# Interface review of an antibody Fv against an archaeal MoaD family protein

The target was a MoaD family protein from Archaea.

Target sequence: MIHIQVRVFATLRKYLPAEFTLKIKKGTEIGKLFNLIFNRFPEAKESITSETEKDLYSRYILLKNGRNIVHLEKKKTILEKGDTISIFPPIGGGQLPTVSSF

Starting Fv: VH: EVQLVQSGAEVKKPGESLRISCKGSGYTFTNYNIEWVRQMPGKGLEWMGDILLDESITNYSPSFQGHVTISADKSISTAYLQWSSLKASDTAMYYCARNSFTKGDSFDYWGQGTLVTVSS VL: DIVMTQTPLSLPVTPGEPASISCKSSQSLVGNELERRARTWYLQKPGQSPQLLIYWVSKRYSGVPDRFSGSGSGTDFTLKISRVEAEDVGVYYCQNIFDEVYTFGQGTKLEIK

The predicted pose of the binder on its target:
């Protein structure tokens, strides 16, 4: 098992705590992360899931230690001990926030 | 109101088995981990292990691996700590606690404790 | 082999005086960013279960008076009480997480006088 921390930003904070930890199996892919979050916060699932777009990893921006997972292994990116995963919602206009602005 | 209610005090002899319980209420039991902590008479706190109730995964402190078994019955919101063969050195107060993911993996609610006395 | 060293182990205090309790891990237990942040303080009042005081190094748990504060750097973290009151008596425990193991300090018994 390993611990990671998750930070959520902007409108996601309406449905999730701004920061929390998860204890997960070693070797877990980031593609499992939303399922693990919904196991802890089942009421957030309806608010976060879009009727028009079901792939949350194409809708939301996920950074592993400040690096967008699109530049890593995408959904297959391995979560590692002590990782900080930052999740940003789609902003009106689809702009990516900078890590330094948080 | 979040509560963890533990089973009552136990007086046992060496070699006997024992299972003590911790029942959670006032929250969704399966959303949190349950931690077990030993306090030997006049001593400090020692983490024994936990159970991740969403995946039914148990983890043990190296000091307690093979000594105790942690389990749960989700249908009645209850976690268990179990010995197959008690020793006199198992005499202690045993606490269950809830792990808070939003508070740095701190133990935010504690049961009242179960005193286990093992004597010949 | 890794321990949390808590000092002092006994802390007699005159009411109204400040108190400070230190918790230190060995150099090999500096940990990653999460482990350095996941530093916690508990109080066990006489005859009671432990109760959460401070989490994330410096965050006060709900209902904890503002005379309690936490801080930390490197392998060290500290609990301070600006003005000790009679209700503060008990045993204080620090806690960290390292390599998926929760470790408590030995405890500091705070007493009046």
């Amino acid at each position: 098992m390993i611990h990671i921390q998750v930070r959520v930003f902007a409108t996601l904070r309406k449905y999730l705590p701004a920061e929390f930890t998860l204890k997960i199996k070693k070797g877990t892919e980031i593609g499992k992360l939303f399922n693990l979050i919904f196991n802890r916060f089942p009421e957030a699932k309806e608010s976060i899931t879009s009727e028009t777009e079901k792939d949350l990893y194409s809708r939301y921006i996920l950074l592993k230690n400040g690096r967008n997972i699109v530049h890593l292994e995408k959904k297959k990116t391995i979560l590692e001990k002590g990782d900080t995963i930052s999740i940003f919602p789609p902003i009106g206009g689809g702009q990516l926030p900078t890590v330094s602005s948080f | 109101e979040v509560q963890l209610v533990q089973s009552g005090a136990e007086v046992k002899k060496p070699g006997e088995s024992l299972r003590i319980s911790c029942k959670g209420s006032g929250y969704t039991f399966t959303n949190y981990n349950i931690e077990w902590v030993r306090q030997m008479p006049g001593k400090g706190l020692e983490w024994m292990g936990d159970i991740l109730l969403d995946e039914s995964i148990t983890n043990y402190s190296p000091s307690f691996q093979g000594h105790v078994t942690i389990s749960a019955d989700k249908s009645i919101s209850t976690a268990y700590l179990q010995w197959s063969s008690l020793k006199a050195s198992d005499t202690a107060m045993y606490y269950c606690a809830r792990n808070s993911f939003t508070k740095g993996d701190s133990f935010d609610y504690w049961g009242q404790g179960t005193l286990v006395t093992v004597s010949s | 082999d890794i321990v949390m060293t808590q000092t002092p182990l006994s802390l007699p205090v005159t009411p109204g005086e400040p108190a400070s309790i230190s918790c230190k891990s060995s150099q090999s237990l500096v940990g990653n960013e999460l482990e350095r942040r996941a530093r916690t303080w508990y109080l066990q009042k006489p005859g009671q279960s432990p109760q959460l005081l401070i989490y994330w190094v410096s965050k006060r748990y709900s209902g904890v008076p503002d005379r309690f504060s936490g801080s930390g750097s490197g392998t060290d973290f500290t609990l301070k009480i600006s003005r000790v009151e009679a209700e503060d008596v008990g045993v204080y425990y620090c806690q960290n997480i390292f390599d998926e193991v929760y470790t408590f300090g030995q405890g500091t018994k705070l007493e009046i006088k």

All structures and outcomes here were predicted by computation, and none was checked by experiment.

## The heavy-chain loops and light-chain CDR-L3

With heavy-chain N31Y and light-chain D99E applied (numbering runs sequentially along each chain), predicted binding went down sharply. Heavy-chain Asn31 had only grazed target Asn39, Arg40 and Pro42, while light-chain Asp99 had formed a salt bridge with target Lys81. The variant could not be placed reliably, and neither mutation could be singled out. The starting design remained the template.

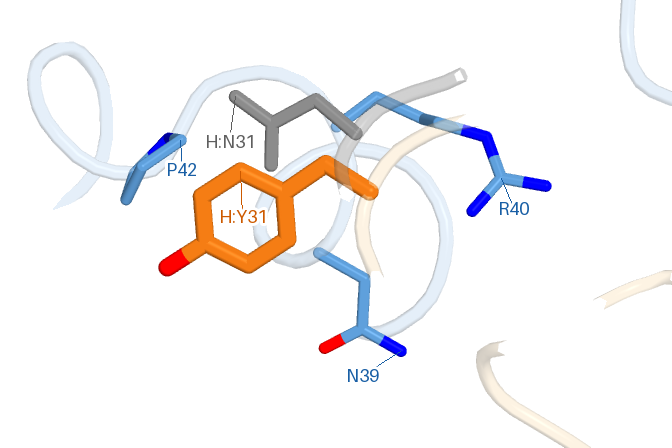
Heavy-chain N31Y beside target Asn39, Arg40 and Pro42, with the old side chain gray, the new one orange and target residues blue. Throughout, dashed lines are the polar contacts of just the one model drawn; the discussion ignores those that don't recur across predictions.

Heavy-chain D54F seemed to help predicted binding greatly. Asp54 had formed a salt bridge with target Arg40; Phe54 instead packed against target Asn39, and heavy-chain Glu55 took over the bridge. The binder apparently gained packing on the target helix without giving up a charge partner for the arginine. This variant became the template.

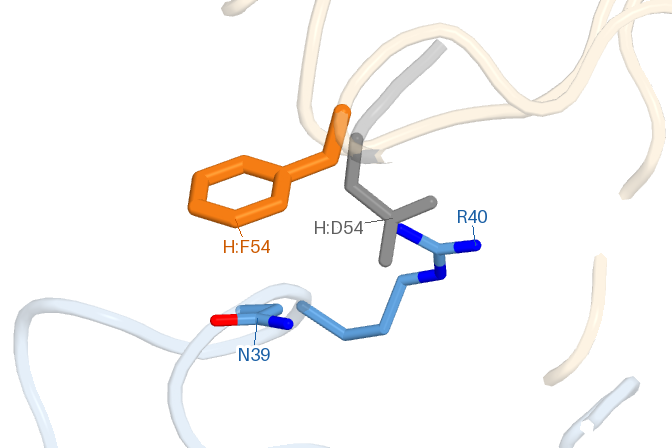
Heavy-chain D54F beside target Asn39 and Arg40.

After heavy-chain I57Y/D105Y, predicted affinity was far lower. Ile57 had rested against target Met1 and Lys25, and Asp105 had hydrogen-bonded to target His3 and Thr21. No dependable pose emerged. Either tyrosine may have been too bulky for its site, and both were dropped.

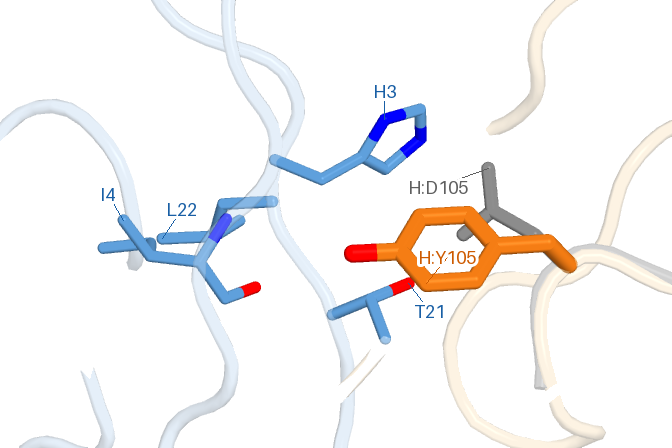
Heavy-chain D105Y, laid onto the template's pose, near target His3, Ile4, Thr21 and Leu22.

When heavy-chain N59Y/D105N was applied, modelled binding fell steeply. Asn59 had only brushed target Met1 and Lys23, whereas Asp105 had bonded to target His3 and Thr21. Asparagine keeps aspartate's size but removes its charge and replaces an acceptor with a donor. That may have mattered, but the pose was uncertain and the tyrosine could equally have been responsible. The template was kept.

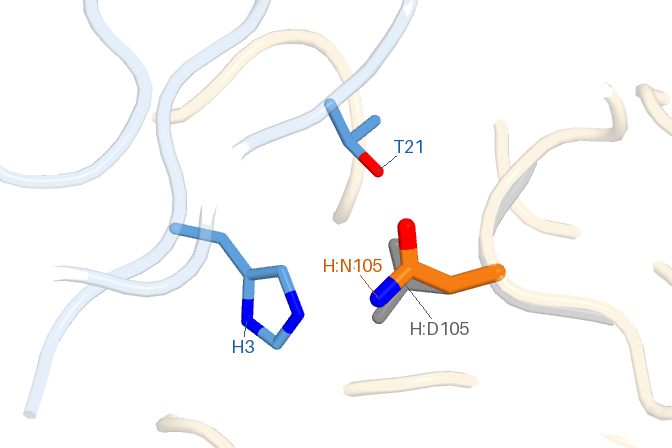
Heavy-chain D105N, laid onto the template's pose, near target His3 and Thr21.

Light-chain E100D appeared to hurt predicted binding. Like Glu100, Asp100 hydrogen-bonded to target His3, including its backbone, and packed against target Ile2 and His3, but it traded target Met1 for Lys81. Light-chain Ile97 gained contact with target His3, while light-chain Leu34 lost target Thr21. These small exchanges did not clearly explain the decline, and the mutation was not retained.

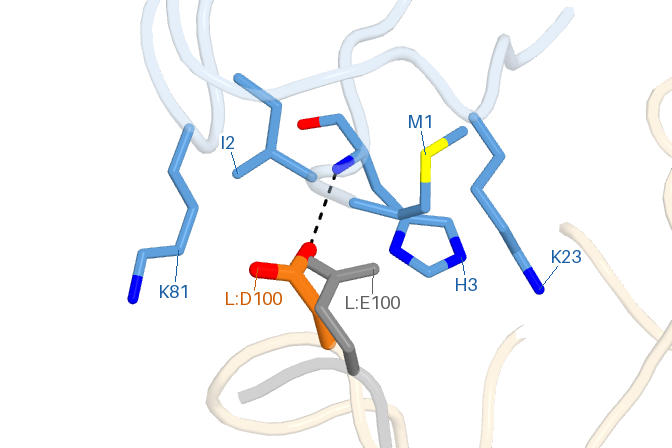
Light-chain E100D among target Met1, Ile2, His3, Lys23 and Lys81.

## The target's strands and their surroundings

After heavy-chain T102I and light-chain L34G, computed affinity was much lower. Heavy-chain Thr102 had contacted target Pro17 and Phe41, and light-chain Leu34 had lain across target His3, Ile4, Gln5 and Thr21. Glycine removes that nonpolar cover and loosens the loop, a plausible cause, although the variant gave no reliable pose and did not separate the mutations. Neither was kept.

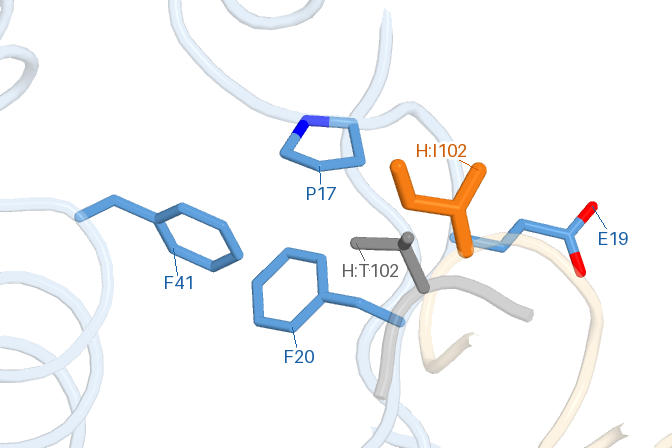
Heavy-chain T102I near target Pro17, Glu19, Phe20 and Phe41.

With heavy-chain D50Y/N59H applied, binding was predicted to drop sharply. Asp50 had formed a salt bridge with target Lys23, while Asn59 had made only marginal contact. Replacing the lysine's charge partner with a large neutral ring may have been costly, but no trustworthy pose was available to confirm it. The template stood.

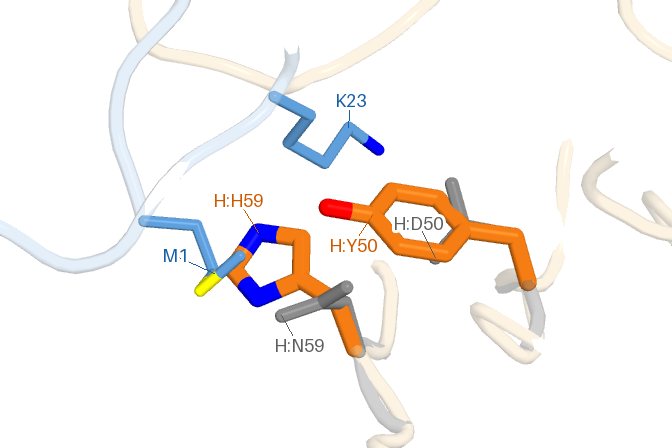
Heavy-chain D50Y/N59H, laid onto the template's pose, near target Met1 and Lys23.

Light-chain R37I/E100W seemed to hurt modelled binding badly. Arg37 had hydrogen-bonded to target Gln5 and paired with target Glu19, and Glu100 had engaged the target's N-terminal residues. Both mutations put hydrophobic side chains where polar bonds had been, which probably suited this surface poorly. The variant had no well-defined pose and was set aside.

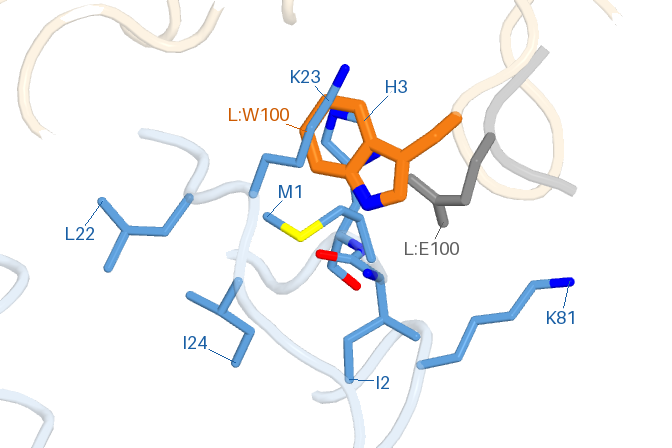
Light-chain E100W, laid onto the template's pose, near target Met1, Ile2, His3, Lys23 and Lys81.

After light-chain R37N alone, predicted affinity was far lower. Asn37 made no consistent target contact, so the bonds to target Gln5 and Glu19 were gone. Light-chain Leu34 also lost target Ile4 and Gln5, and light-chain Trp56 lost target Thr21. Despite lying near the like charge of target Arg7, the long arginine apparently helped seat its neighbours, and it stayed in the template.

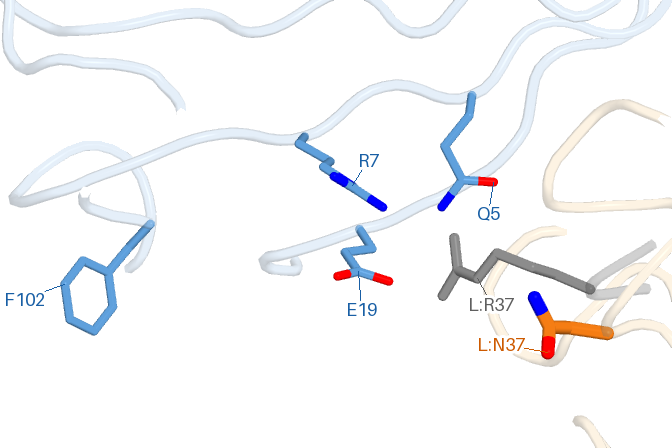
Light-chain R37N with target Gln5, Arg7, Glu19 and Phe102.

When light-chain Y102K was applied, computed binding went down steeply. Tyr102 had only skimmed target His3 and Lys23; Lys102 found no lasting contact, and the binder adopted a different pose. The ring may have supported the surrounding loops, or a positive charge may have been unwelcome near target Lys23. The mutation was discarded.

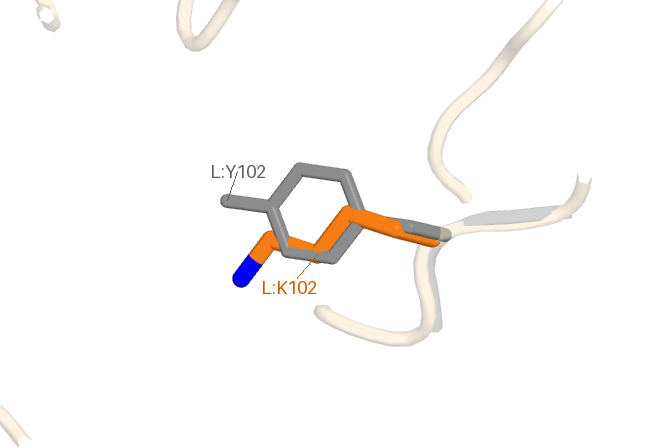
Light-chain Y102K, with the template laid onto the new pose and no target residue close enough to draw.

## The heavy-chain face at target Pro17, Lys23 and Arg40

Heavy-chain N31V/T102V seemed to help predicted binding. Where Asn31 had hardly reached the target, Val31 packed against target Arg40 and hydrogen-bonded to it through its own backbone. Val102 kept threonine's contacts with target Pro17 and Phe41, offering these nonpolar residues a methyl in place of a hydroxyl. Either mutation could have supplied the gain, and both entered the template.

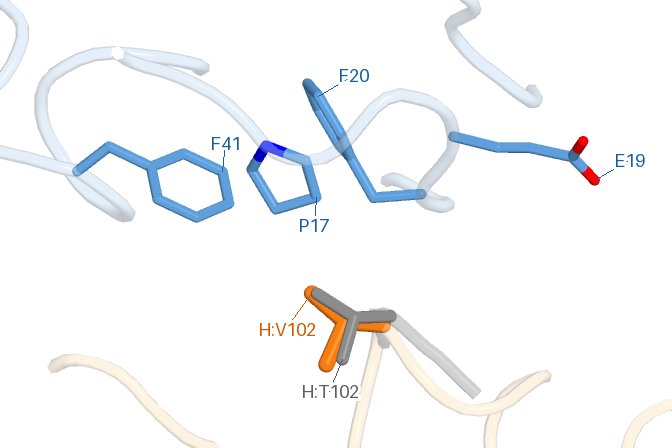
Heavy-chain T102V near target Pro17, Glu19, Phe20 and Phe41.

After heavy-chain V102W, expected affinity was lower. Trp102 still touched target Pro17 but exchanged target Phe41 for Phe20, and light-chain Tyr102 gained a hydrogen bond to target His3. The large ring presumably fitted the patch less well than the compact valine, which was retained.

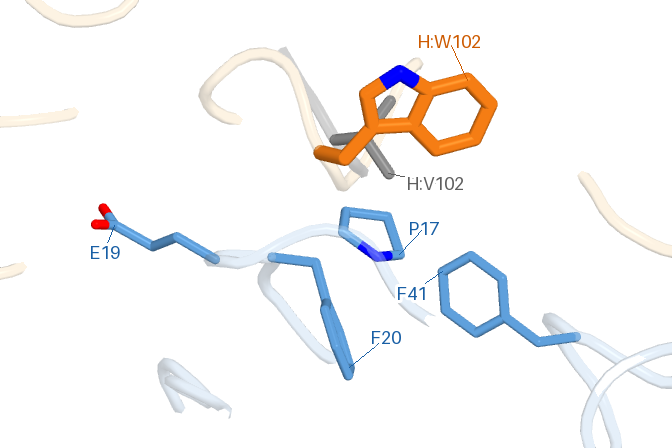
Heavy-chain V102W near target Pro17, Glu19, Phe20 and Phe41.

With heavy-chain N33D/F54T applied, predicted binding went up. Asn33 had scarcely met target Lys23 and Arg40, but Asp33 formed salt bridges with both. Thr54 packed against target Arg40 as well as Asn39. Elsewhere in the heavy chain, Glu35 paired with target Lys23, Val31 reached target Pro42, Glu55 swapped its bridge to target Arg40 for a hydrogen bond to target Asn39, and Phe101 lost target Phe20. Better charge matching was a likely contributor, though neither mutation was tested alone. This variant became the template.

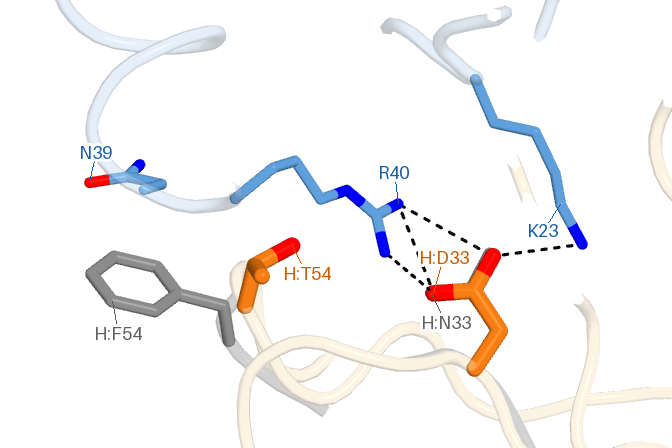
Heavy-chain N33D/F54T beside target Lys23, Asn39 and Arg40.

## Contacts around target Lys81, Thr21 and Arg40

Light-chain E100D, tried on this newer template, seemed neutral for predicted binding. Asp100 preserved the hydrogen bonds to target His3, this time kept target Met1, and also touched target Lys81. Heavy-chain Asn59 gained contact with target Met1, while light-chain Glu35 lost its bridge to target Lys81. The gains and losses may have cancelled, and the template kept Glu100.

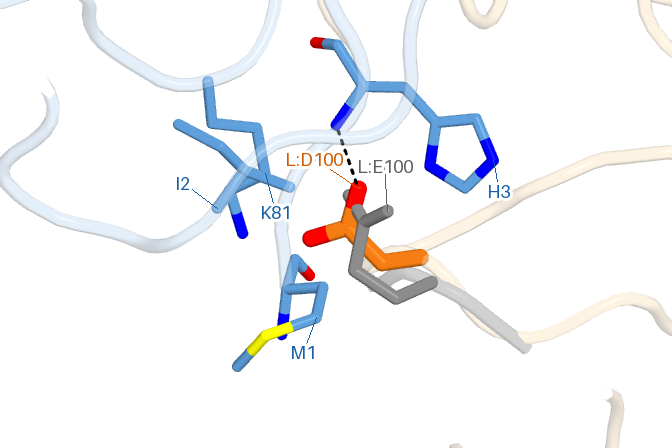
Light-chain E100D among target Met1, Ile2, His3 and Lys81.

After heavy-chain F101M and light-chain E35D, modelled affinity was lower. Heavy-chain Met101 preserved phenylalanine's backbone hydrogen bonds to target Thr21 and its packing against target Arg40 and Phe41. The shorter light-chain Asp35 lost the salt bridge to target Lys81. Light-chain Leu34 also lost target Gln5, light-chain Trp56 moved from target Thr21 to Glu19, and heavy-chain Thr54 gained a hydrogen bond to target Arg40. The acid's reduced reach was one possible cause and the missing aromatic ring another; neither mutation was kept.

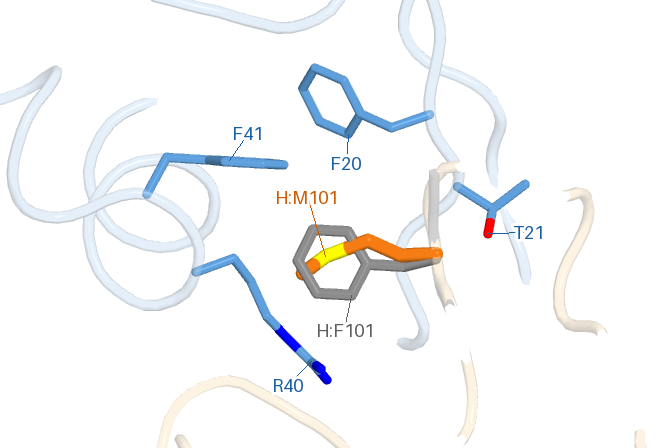
Heavy-chain F101M near target Phe20, Thr21, Arg40 and Phe41.

When heavy-chain D33G/T54S was applied, predicted binding fell sharply. Gly33 had no side chain to bridge target Lys23 and Arg40, and Ser54 reduced threonine's packing to a faint contact with target Asn39. Heavy-chain Val31 lost target Pro42, heavy-chain Glu55 lost its bond to target Asn39, and light-chain Glu35 lost its bridge to target Lys81. Removing charge and packing together probably loosened the site, and the template was unchanged.

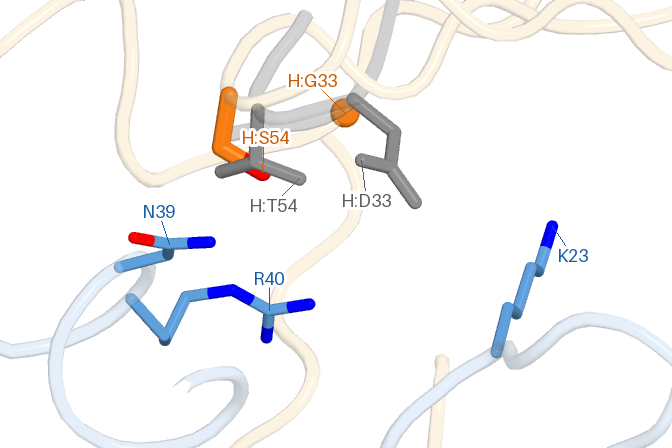
Heavy-chain D33G/T54S beside target Lys23, Asn39 and Arg40.

## The interface as a whole

The best design carried heavy-chain N31V/N33D/D54T/T102V with the original light chain. It was predicted to bind far better than the start, and its interface was modelled with confidence.

Final Fv: VH: EVQLVQSGAEVKKPGESLRISCKGSGYTFTVYDIEWVRQMPGKGLEWMGDILLTESITNYSPSFQGHVTISADKSISTAYLQWSSLKASDTAMYYCARNSFVKGDSFDYWGQGTLVTVSS VL: DIVMTQTPLSLPVTPGEPASISCKSSQSLVGNELERRARTWYLQKPGQSPQLLIYWVSKRYSGVPDRFSGSGSGTDFTLKISRVEAEDVGVYYCQNIFDEVYTFGQGTKLEIK

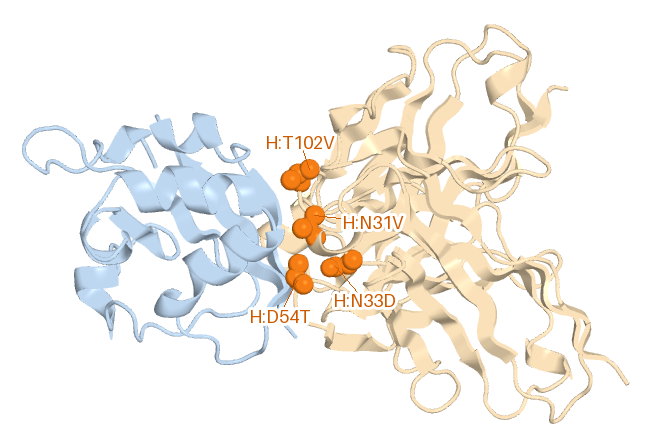
The whole final complex, with the target pale blue, the binder pale orange and side chains that differ from the start as orange spheres.

On the heavy chain, the predictions favored acids facing the target's basic residues: Asp33, Glu35 and Asp50 around target Lys23, with Asp33 also reaching target Arg40. Compact, branched side chains accompanied them, with Val31 and Thr54 on the target helix and Val102 on target Pro17 and Phe41. Heavy-chain position 54 did not need a charge of its own. Heavy-chain Phe101 held target Thr21 through its backbone, and heavy-chain Asp105 bonded to target His3 and Thr21.

On the light chain, they favored a long, positive Arg37 at target Gln5 and Glu19, a nonpolar Leu34 across the strands, an acid at position 100 for target His3, and Glu35 and Asp99 beside target Lys81. Several of these preferences rested only on paired mutations. The clearest things to avoid, each tested alone, were light-chain R37N, light-chain Y102K and heavy-chain V102W, while light-chain E100D offered no gain. More tentatively, the predictions disfavored replacing the acids that bonded target His3 and Lys23 with bulky aromatics, or trimming contact residues to glycine.